Scientist: The target is a Rieske domain-containing protein from Sphingobacteriaceae.

Target sequence: MKKTAVLAIGIFLLVSCAKEDSGVPDVYVNYRFLDVEYESKRDENGLFMVSGQGVAGLMIYRISSGNYVAFDRCSTVNPGQKCAVKAEEGSAFTVIDPCSGAKFSVIDGAPAKAPAKKALKKYNVSPAVGGGYTVIN

Starting nanobody: QVQLQESGGGLVQAGGSLRLSCVASGRTDEDARQVWFRQAPGKERKFVAAIDGTNEIFAESVKGRFTISRDNAKNTVHLQMNSLKPEDTAVYYCHSFNIYVYKDYWGKGTQVTVSS

Predicted structure:
Amino acid sequence: MKKTAVLAIGIFLLVSCAKEDSGVPDVYVNYRFLDVEYESKRDENGLFMVSGQGVAGLMIYRISSGNYVAFDRCSTVNPGQKCAVKAEEGSAFTVIDPCSGAKFSVIDGAPAKAPAKKALKKYNVSPAVGGGYTVIN
Amino acid sequence: QVQLQESGGGLVQAGGSLRLSCVASGRTDEDARQVWFRQAPGKERKFVAAIDGTNEIFAESVKGRFTISRDNAKNTVHLQMNSLKPEDTAVYYCHSFNIYVYKDYWGKGTQVTVSS
Repeated sequence: MKKTAVLAIGIFLLVSCAKEDSGVPDVYVNYRFLDVEYESKRDENGLFMVSGQGVAGLMIYRISSGNYVAFDRCSTVNPGQKCAVKAEEGSAFTVIDPCSGAKFSVIDGAPAKAPAKKALKKYNVSPAVGGGYTVIN
Repeated sequence: QVQLQESGGGLVQAGGSLRLSCVASGRTDEDARQVWFRQAPGKERKFVAAIDGTNEIFAESVKGRFTISRDNAKNTVHLQMNSLKPEDTAVYYCHSFNIYVYKDYWGKGTQVTVSS
């Protein structure tokens, strides 16, 4: 009769493969914002920088109406240094790690200039119950 | 009202090239961000390339193979796709966003199919 245990074990081994490892530690993130807060605080290039969240702060960027992406600002060149990427004057699509000169895309976090090799750590952004959006790890 | 129309999609063998065009009709927004996205069957829509003035950026998966250009006189953005791979098979969408108006526009998409 006892045949029920066979099924549960096999599933857990297939959960996650081929995931990028930014080297940025996992920390608790549960940050809520509204469209109007984004509009009032974003810079001229659409970057909304949040301090005090994640490892080195958050970078929030609106891809399209109702669709945001969020990344940890911690540069992946030397994550232990926790150097926060900053908006780059004259560039609509990149942020710069001031410690190394590395650059990353604001759209998908991908390396844009050496010595960057790994993408920025991405957080999930989803609509919040009661309005707005939640950035979560 | 802005309307976007993609063209240039089709069937091509791996290693081949295609050139996509996105023509905007209506008002011209010289400061608007112009973006290409793609969506494979059953997948979420993904960023491919973007241009804003002279600034351009590419998804890691297409760097070195794709280029993007804008002809403001013709309100047209081009995506030149070289060294195509089967994984590039998707519907490609042109997207325009005016940050000042909080209004975005999408084309209807053009199919790109890369056979092995």

All structures and binding effects here are model predictions, so experiments might show something different.

What does T28I+I57L+I99L do, numbering sequentially along each chain?

Colleague: Predicted affinity is lower, so the starting nanobody remains the incumbent. In CDR2, L57 keeps isoleucine's contacts with target F93 and S105 and adds I107. In CDR3, L99 trades packing on target R42 for a backbone hydrogen bond to it, and rests against N45 and G46. Position 28 in CDR1 has no lasting contact either way. These contacts don't explain the drop.

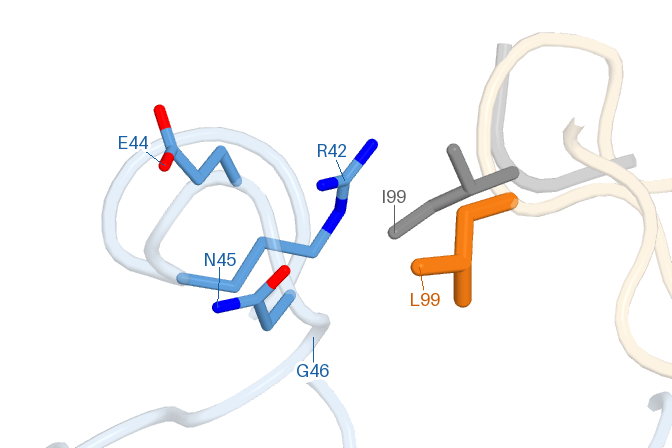
I99L beside target R42, E44, N45 and G46, with the old side chain gray, the new one orange and target residues blue. Only one of the repeated predictions is pictured each time, with dashes for its possible hydrogen bonds; the text follows the consensus of the predictions, so the two can differ.

Scientist: What about N55Y+F97W?

Colleague: It is expected to be a weaker binder. In the incumbent, N55 in CDR2 grazes the target's G90–F93 loop, and F97 in CDR3 lies against target R62. The new design has no reliable pose, so crowding by the larger side chains is only a guess.

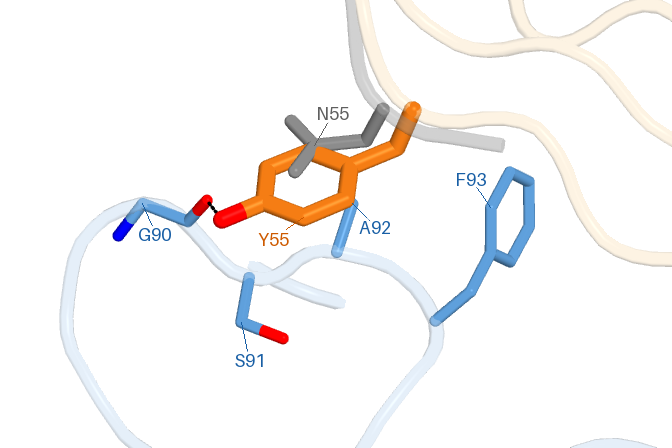
N55Y beside target G90, S91, A92 and F93.

Scientist: And I57L+I99F?

Colleague: Predicted binding is reduced. The isoleucines sit against target F93 and S105, and R42, respectively. Their replacements are also hydrophobic, but the complex is too uncertain to show what they touch.

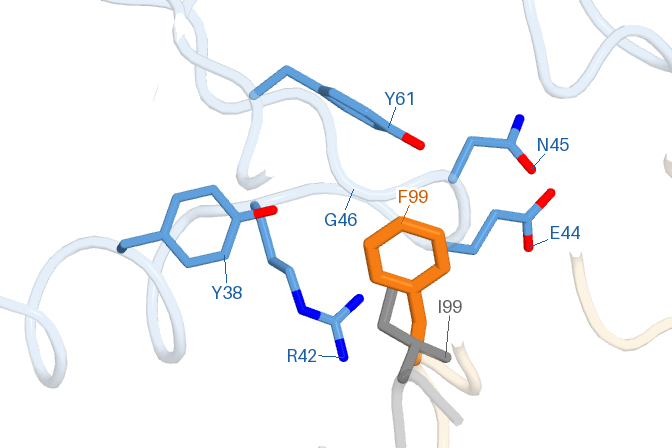
I99F near target R42, N45, G46 and Y61.

Scientist: How does D52K+I57L+I99L fare?

Colleague: Predicted affinity is much higher, and it becomes the incumbent. K52 in CDR2 keeps aspartate's packing on target A92 and F93, and its longer, amine-tipped side chain hydrogen-bonds to N45. L57 adds target I107, while L99 only brushes R42 and E44. Elsewhere, binder N55 bonds to the target's A92 backbone, binder Y102 meets E39, and binder D104 meets S64. Both leucines also appear in the weaker design with T28I, which points toward K52, though it is never tested alone.

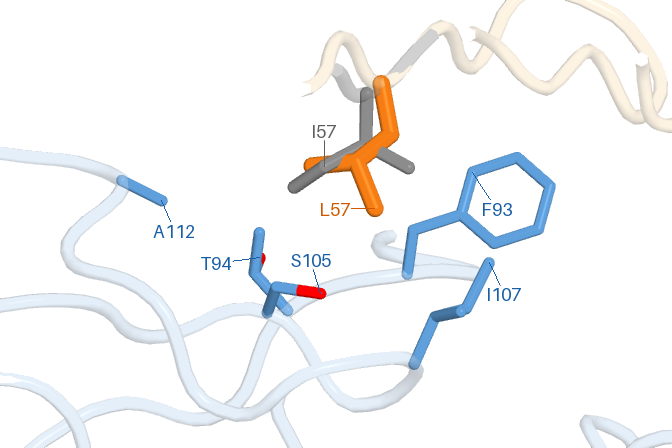
I57L near target F93, S105 and I107.

Scientist: Building on that, D29P+Y100K?

Colleague: Predicted binding is improved, so both swaps carry forward. Neither position 29 in CDR1 nor 100 in CDR3 holds a contact with the target, before or after. Binder L99 gains a backbone hydrogen bond to target R42, while binder D104 leaves S64. Loop shape or the added positive charge might matter, but the contacts give no clear reason.

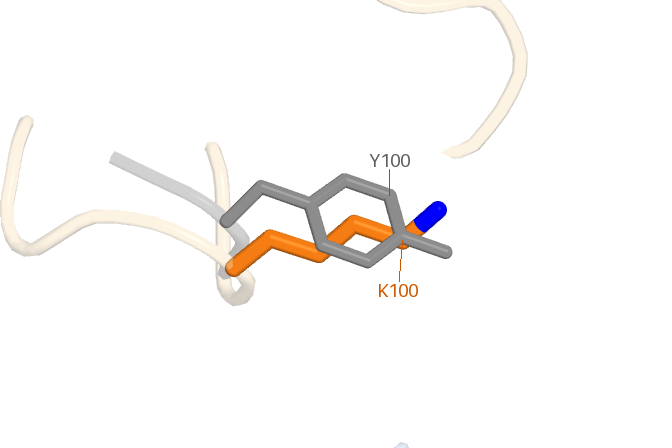
Y100K, with no target residue close enough to be drawn.

Scientist: What happens with L99V+D104N?

Colleague: It is expected to hurt badly. L99 bonds to target R42 through its backbone and leans on N45, whereas the shorter valine just skims R42. D104 in CDR3 hydrogen-bonds to the target's S65 backbone, but neutral asparagine hardly reaches S64 and S65. Binder R33 also stops packing on target Y61. Two CDR3 attachments loosen together, so either swap could be responsible.

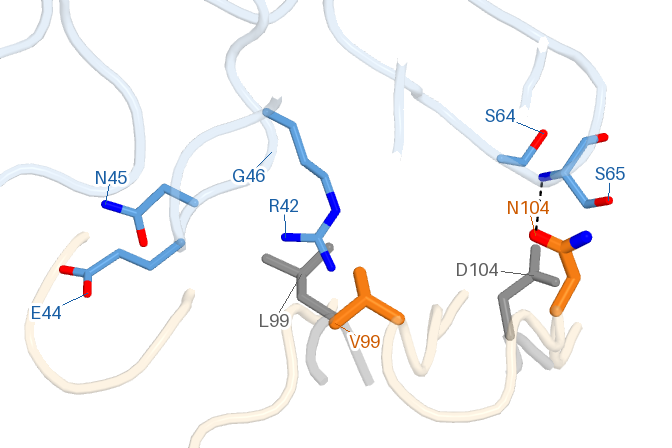
L99V+D104N near target R42, N45, S64 and S65.

Scientist: And N55Y+A59V?

Colleague: This is expected to be a much weaker binder. Tyrosine keeps N55's packing on target S91, A92 and F93, and adds G90, but its backbone partner for hydrogen bonding shifts from A92 to G90. Position 59 in CDR2 only grazes target D108 with either side chain. The contacts don't account for so large a loss, though both designs with Y55 fall behind.

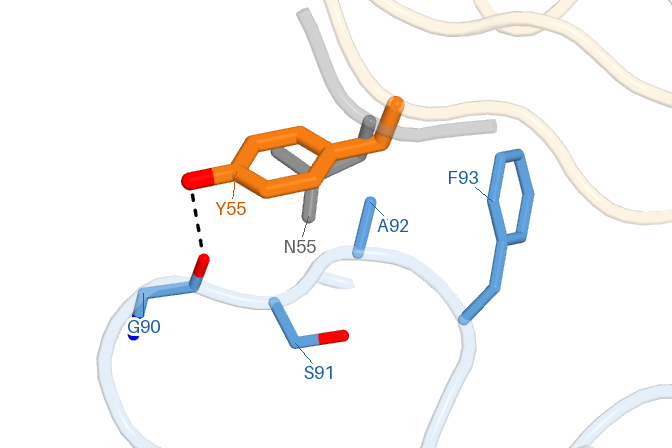
N55Y against target G90, S91, A92 and F93.

Scientist: What comes of R33S+F97I+L99M?

Colleague: It is inferior by the score. R33 in CDR1 hydrogen-bonds to target Y61 and the backbone of R62 and I63, and packs on Y61 and F93. Serine, far shorter, keeps only F93. I97 also gives up most of phenylalanine's contact with target R62. M99 adds G46 and Y61, and binder N55 bonds to the G90 backbone, but those gains apparently don't compensate.

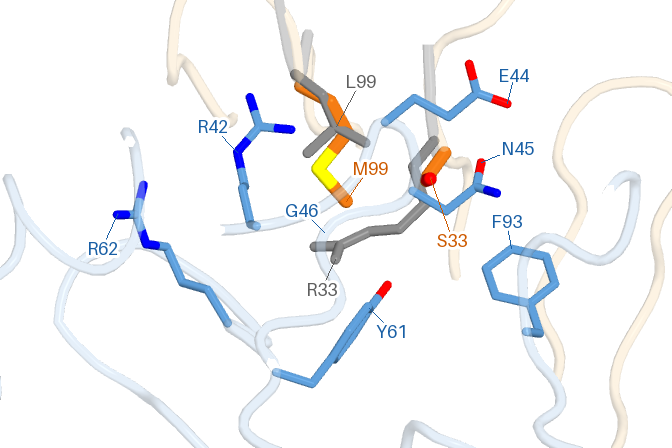
L99M and R33S near target R42, N45, Y61, R62 and F93.

Scientist: How about R33P+L57F+D104G?

Colleague: Predicted affinity is far lower, and the nanobody docks differently. Proline cannot donate arginine's hydrogen bonds and lies against target I63 and I107 instead. F57 retains F93 but loses S105 and I107. G104 abandons S65 and just brushes target D108. Removing two polar anchors plausibly lets the pose shift.

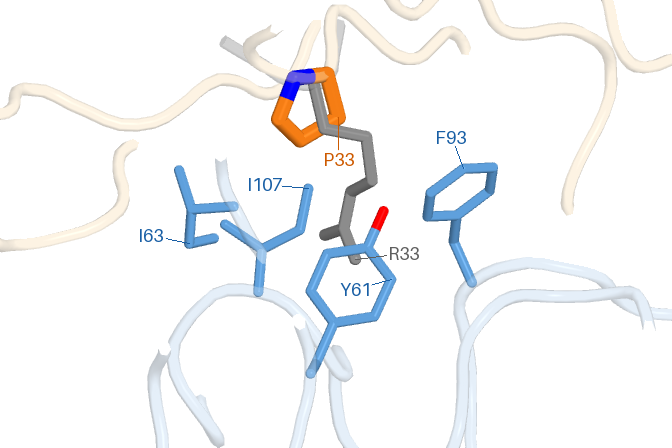
R33P near target Y61, I63, F93 and I107, with the old binder laid onto the new pose.

Scientist: What does L99F+Y102N give?

Colleague: It is expected to be a stronger binder and takes over as the incumbent. F99 keeps the backbone bond to target R42 and spreads its packing from N45 to R42 and G46. In CDR3, Y102 rests on target R62, whereas N102 hydrogen-bonds to E39, in a helix, and to R42. An amide can both donate and accept, which suits that acidic and basic pair. Either swap may supply the gain.

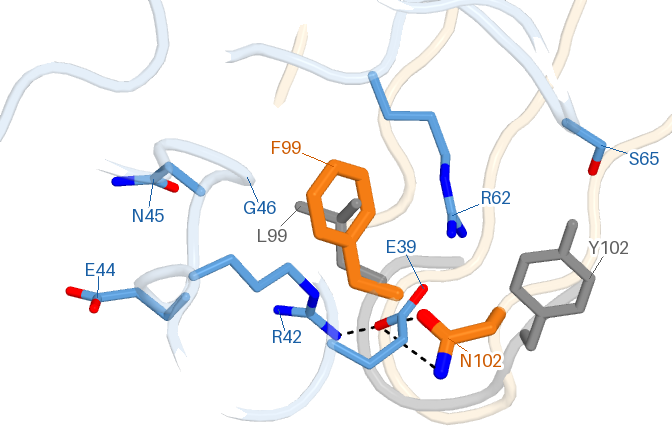
L99F+Y102N near target E39, R42, N45, G46 and R62.

Scientist: And F99L+K103E?

Colleague: Predicted binding is essentially unchanged, so the incumbent stays. L99 covers target R42, N45 and G46 as phenylalanine does, though without the backbone bond. Position 103 in CDR3 makes no steady contact with either charge. Binder N102 switches from target E39 to R62, and binder D104 loses its bond to the S65 side chain. This region seems to allow several comparable arrangements.

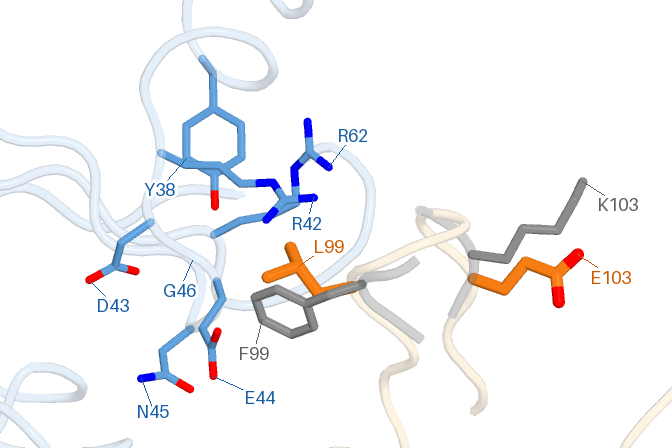
F99L+K103E with target R42, E44, N45, G46 and R62.

Scientist: What is the effect of A50H+F97L?

Colleague: Predicted binding is sharply reduced. A50 in CDR2 sits against target F93, and histidine touches I107 as well. L97 keeps little of the aromatic ring's contact with target R62. Despite some new contacts elsewhere, binder L57 loses I107, R33 stops packing on Y61, and D104 loses a bond to S65. Histidine may displace its neighbors, or the missing ring may be the cost.

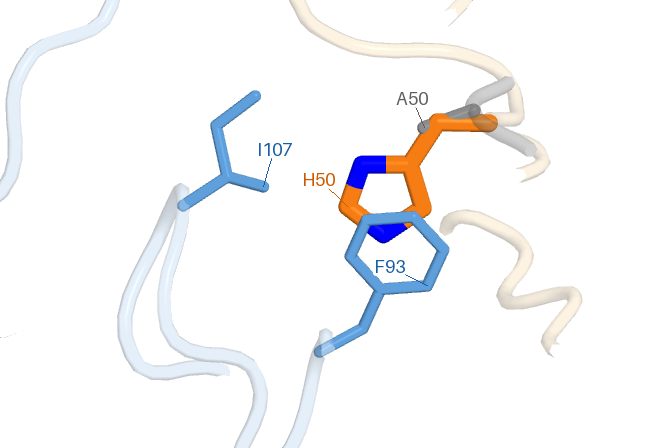
A50H beside target F93 and I107.

Scientist: And N55D+L57F+F99L?

Colleague: Predicted affinity is about the same, and the incumbent holds. D55, close to asparagine in size, keeps the packing and the bond to the target's A92 backbone, losing the one to G90. F57 still covers F93 and S105, trading I107 for T94 and A112. L99 loses its backbone bond to R42 but reaches R62, and binder N102 again leaves E39 for R62. Gains and losses may cancel.

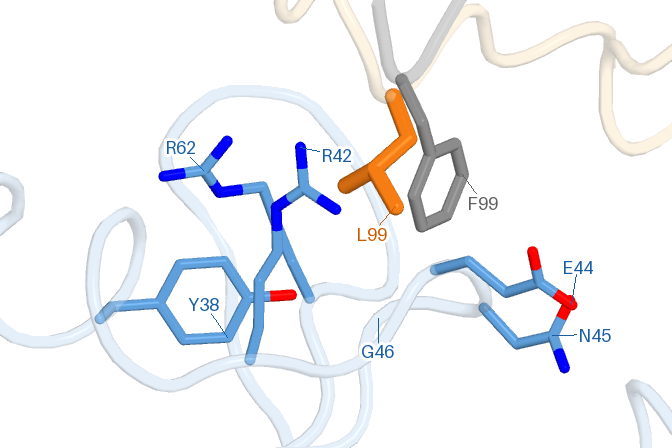
F99L near target R42, N45, G46 and R62.

Scientist: What about R33K+F99E?

Colleague: It is level by the score, so neither swap is kept. Lysine, also long and positive, preserves arginine's hydrogen bonds to target Y61, R62 and I63. E99 replaces ring packing on R42 with salt bridges to target R42 and R62, plus a hydrogen bond to Y38. Binder N102 loses E39, and D104 loses a bond to S65. Those losses, or the cost of stripping water from charges, may offset the bridges.

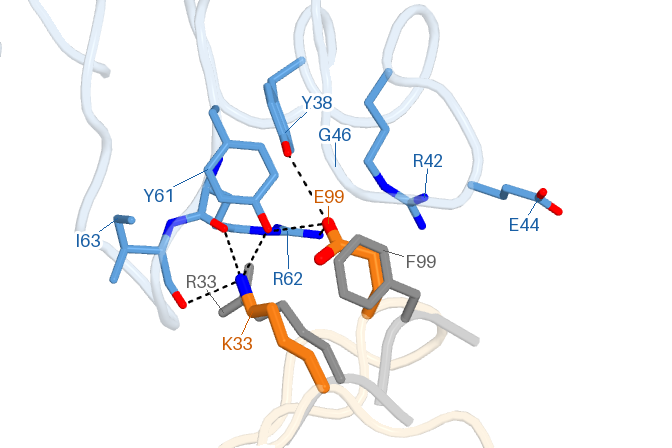
F99E and R33K near target Y38, R42, Y61, R62 and I63.

Scientist: How does F99I+D104R do?

Colleague: It is expected to be a far weaker binder, and no dependable pose emerges. The incumbent's F99 covers target R42, N45 and G46, while D104 bonds to both the backbone and side chain of S65. Arginine is much longer and donates hydrogen bonds where aspartate accepts them, so it may suit that site poorly, though isoleucine could contribute.

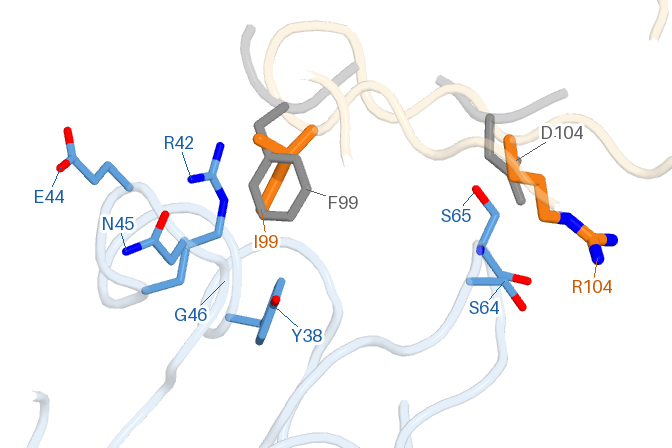
F99I+D104R near target R42, N45, S64 and S65.

Scientist: And A50Y+E56T?

Colleague: Predicted affinity falls steeply. In the incumbent, A50 rests on target F93 and its CDR2 neighbor E56 only grazes it. The new complex cannot be placed with confidence. Together with the histidine design, this suggests little room for a ring at 50, though neither swap is isolated.

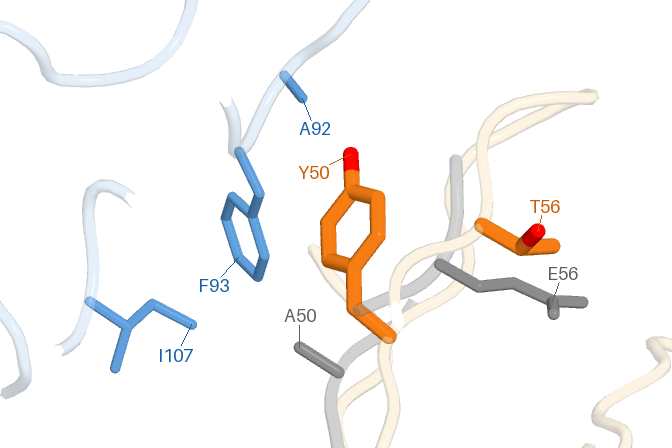
A50Y+E56T near target A92, F93 and I107.

Scientist: What does K52M+F99Y+D104N do?

Colleague: It is expected to hurt greatly. Methionine keeps lysine's packing on target A92 and F93 but has no amine for N45. Y99 loses R42 and only skims N45, G46 and Y61. N104 keeps the S65 backbone bond and touches S64, but loses the side-chain bond. Binder F37, L57 and H95 also lose target I63, I107 and S64, respectively. The loosening is too widespread to pin on one swap.

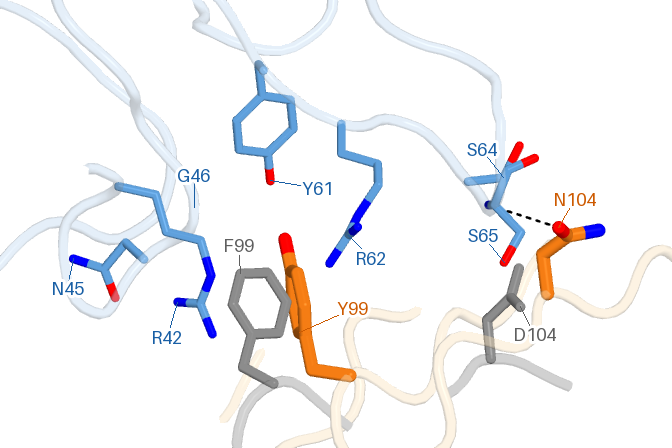
F99Y+D104N near target R42, N45, Y61, S64 and S65.

Scientist: Which design is best overall?

Colleague: The one carrying D29P+D52K+I57L+I99F+Y100K+Y102N. Its predicted affinity is far higher than the starting nanobody's, and its interface is modelled with confidence.

Final sequence: QVQLQESGGGLVQAGGSLRLSCVASGRTPEDARQVWFRQAPGKERKFVAAIKGTNELFAESVKGRFTISRDNAKNTVHLQMNSLKPEDTAVYYCHSFNFKVNKDYWGKGTQVTVSS

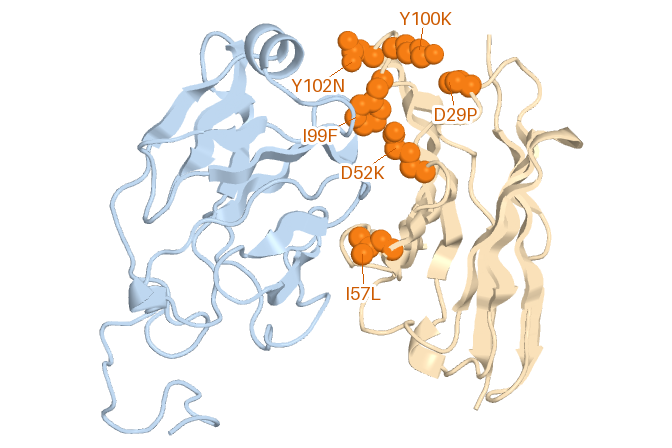
The whole final complex, with the target pale blue, the binder pale orange and side chains that differ from the start as orange spheres.

Scientist: So what does this target want from a binder?

Colleague: Since the swaps come in groups, these preferences are inferred. The predictions favor a long, positive side chain at binder 33, arginine or lysine, bonding to the target's Y61–I63 strand. Around target F93, they favor alanine at 50, lysine at 52 reaching N45, asparagine or aspartate at 55, and leucine or phenylalanine at 57. Framework F37, F47 and W106 pack on target I63, I107 and S64, respectively, but are never varied.

In CDR3, they favor phenylalanine at 97 against target R62, asparagine at 102 near E39 and R42, and aspartate at 104 for S65. Position 99 is more permissive, with phenylalanine, leucine and glutamate giving comparable designs beside target R42.

The predictions argue against rings at 50, tyrosine at 55, serine or proline at 33, and replacing F97 or D104. Every design that replaces D104 is predicted to bind far more weakly.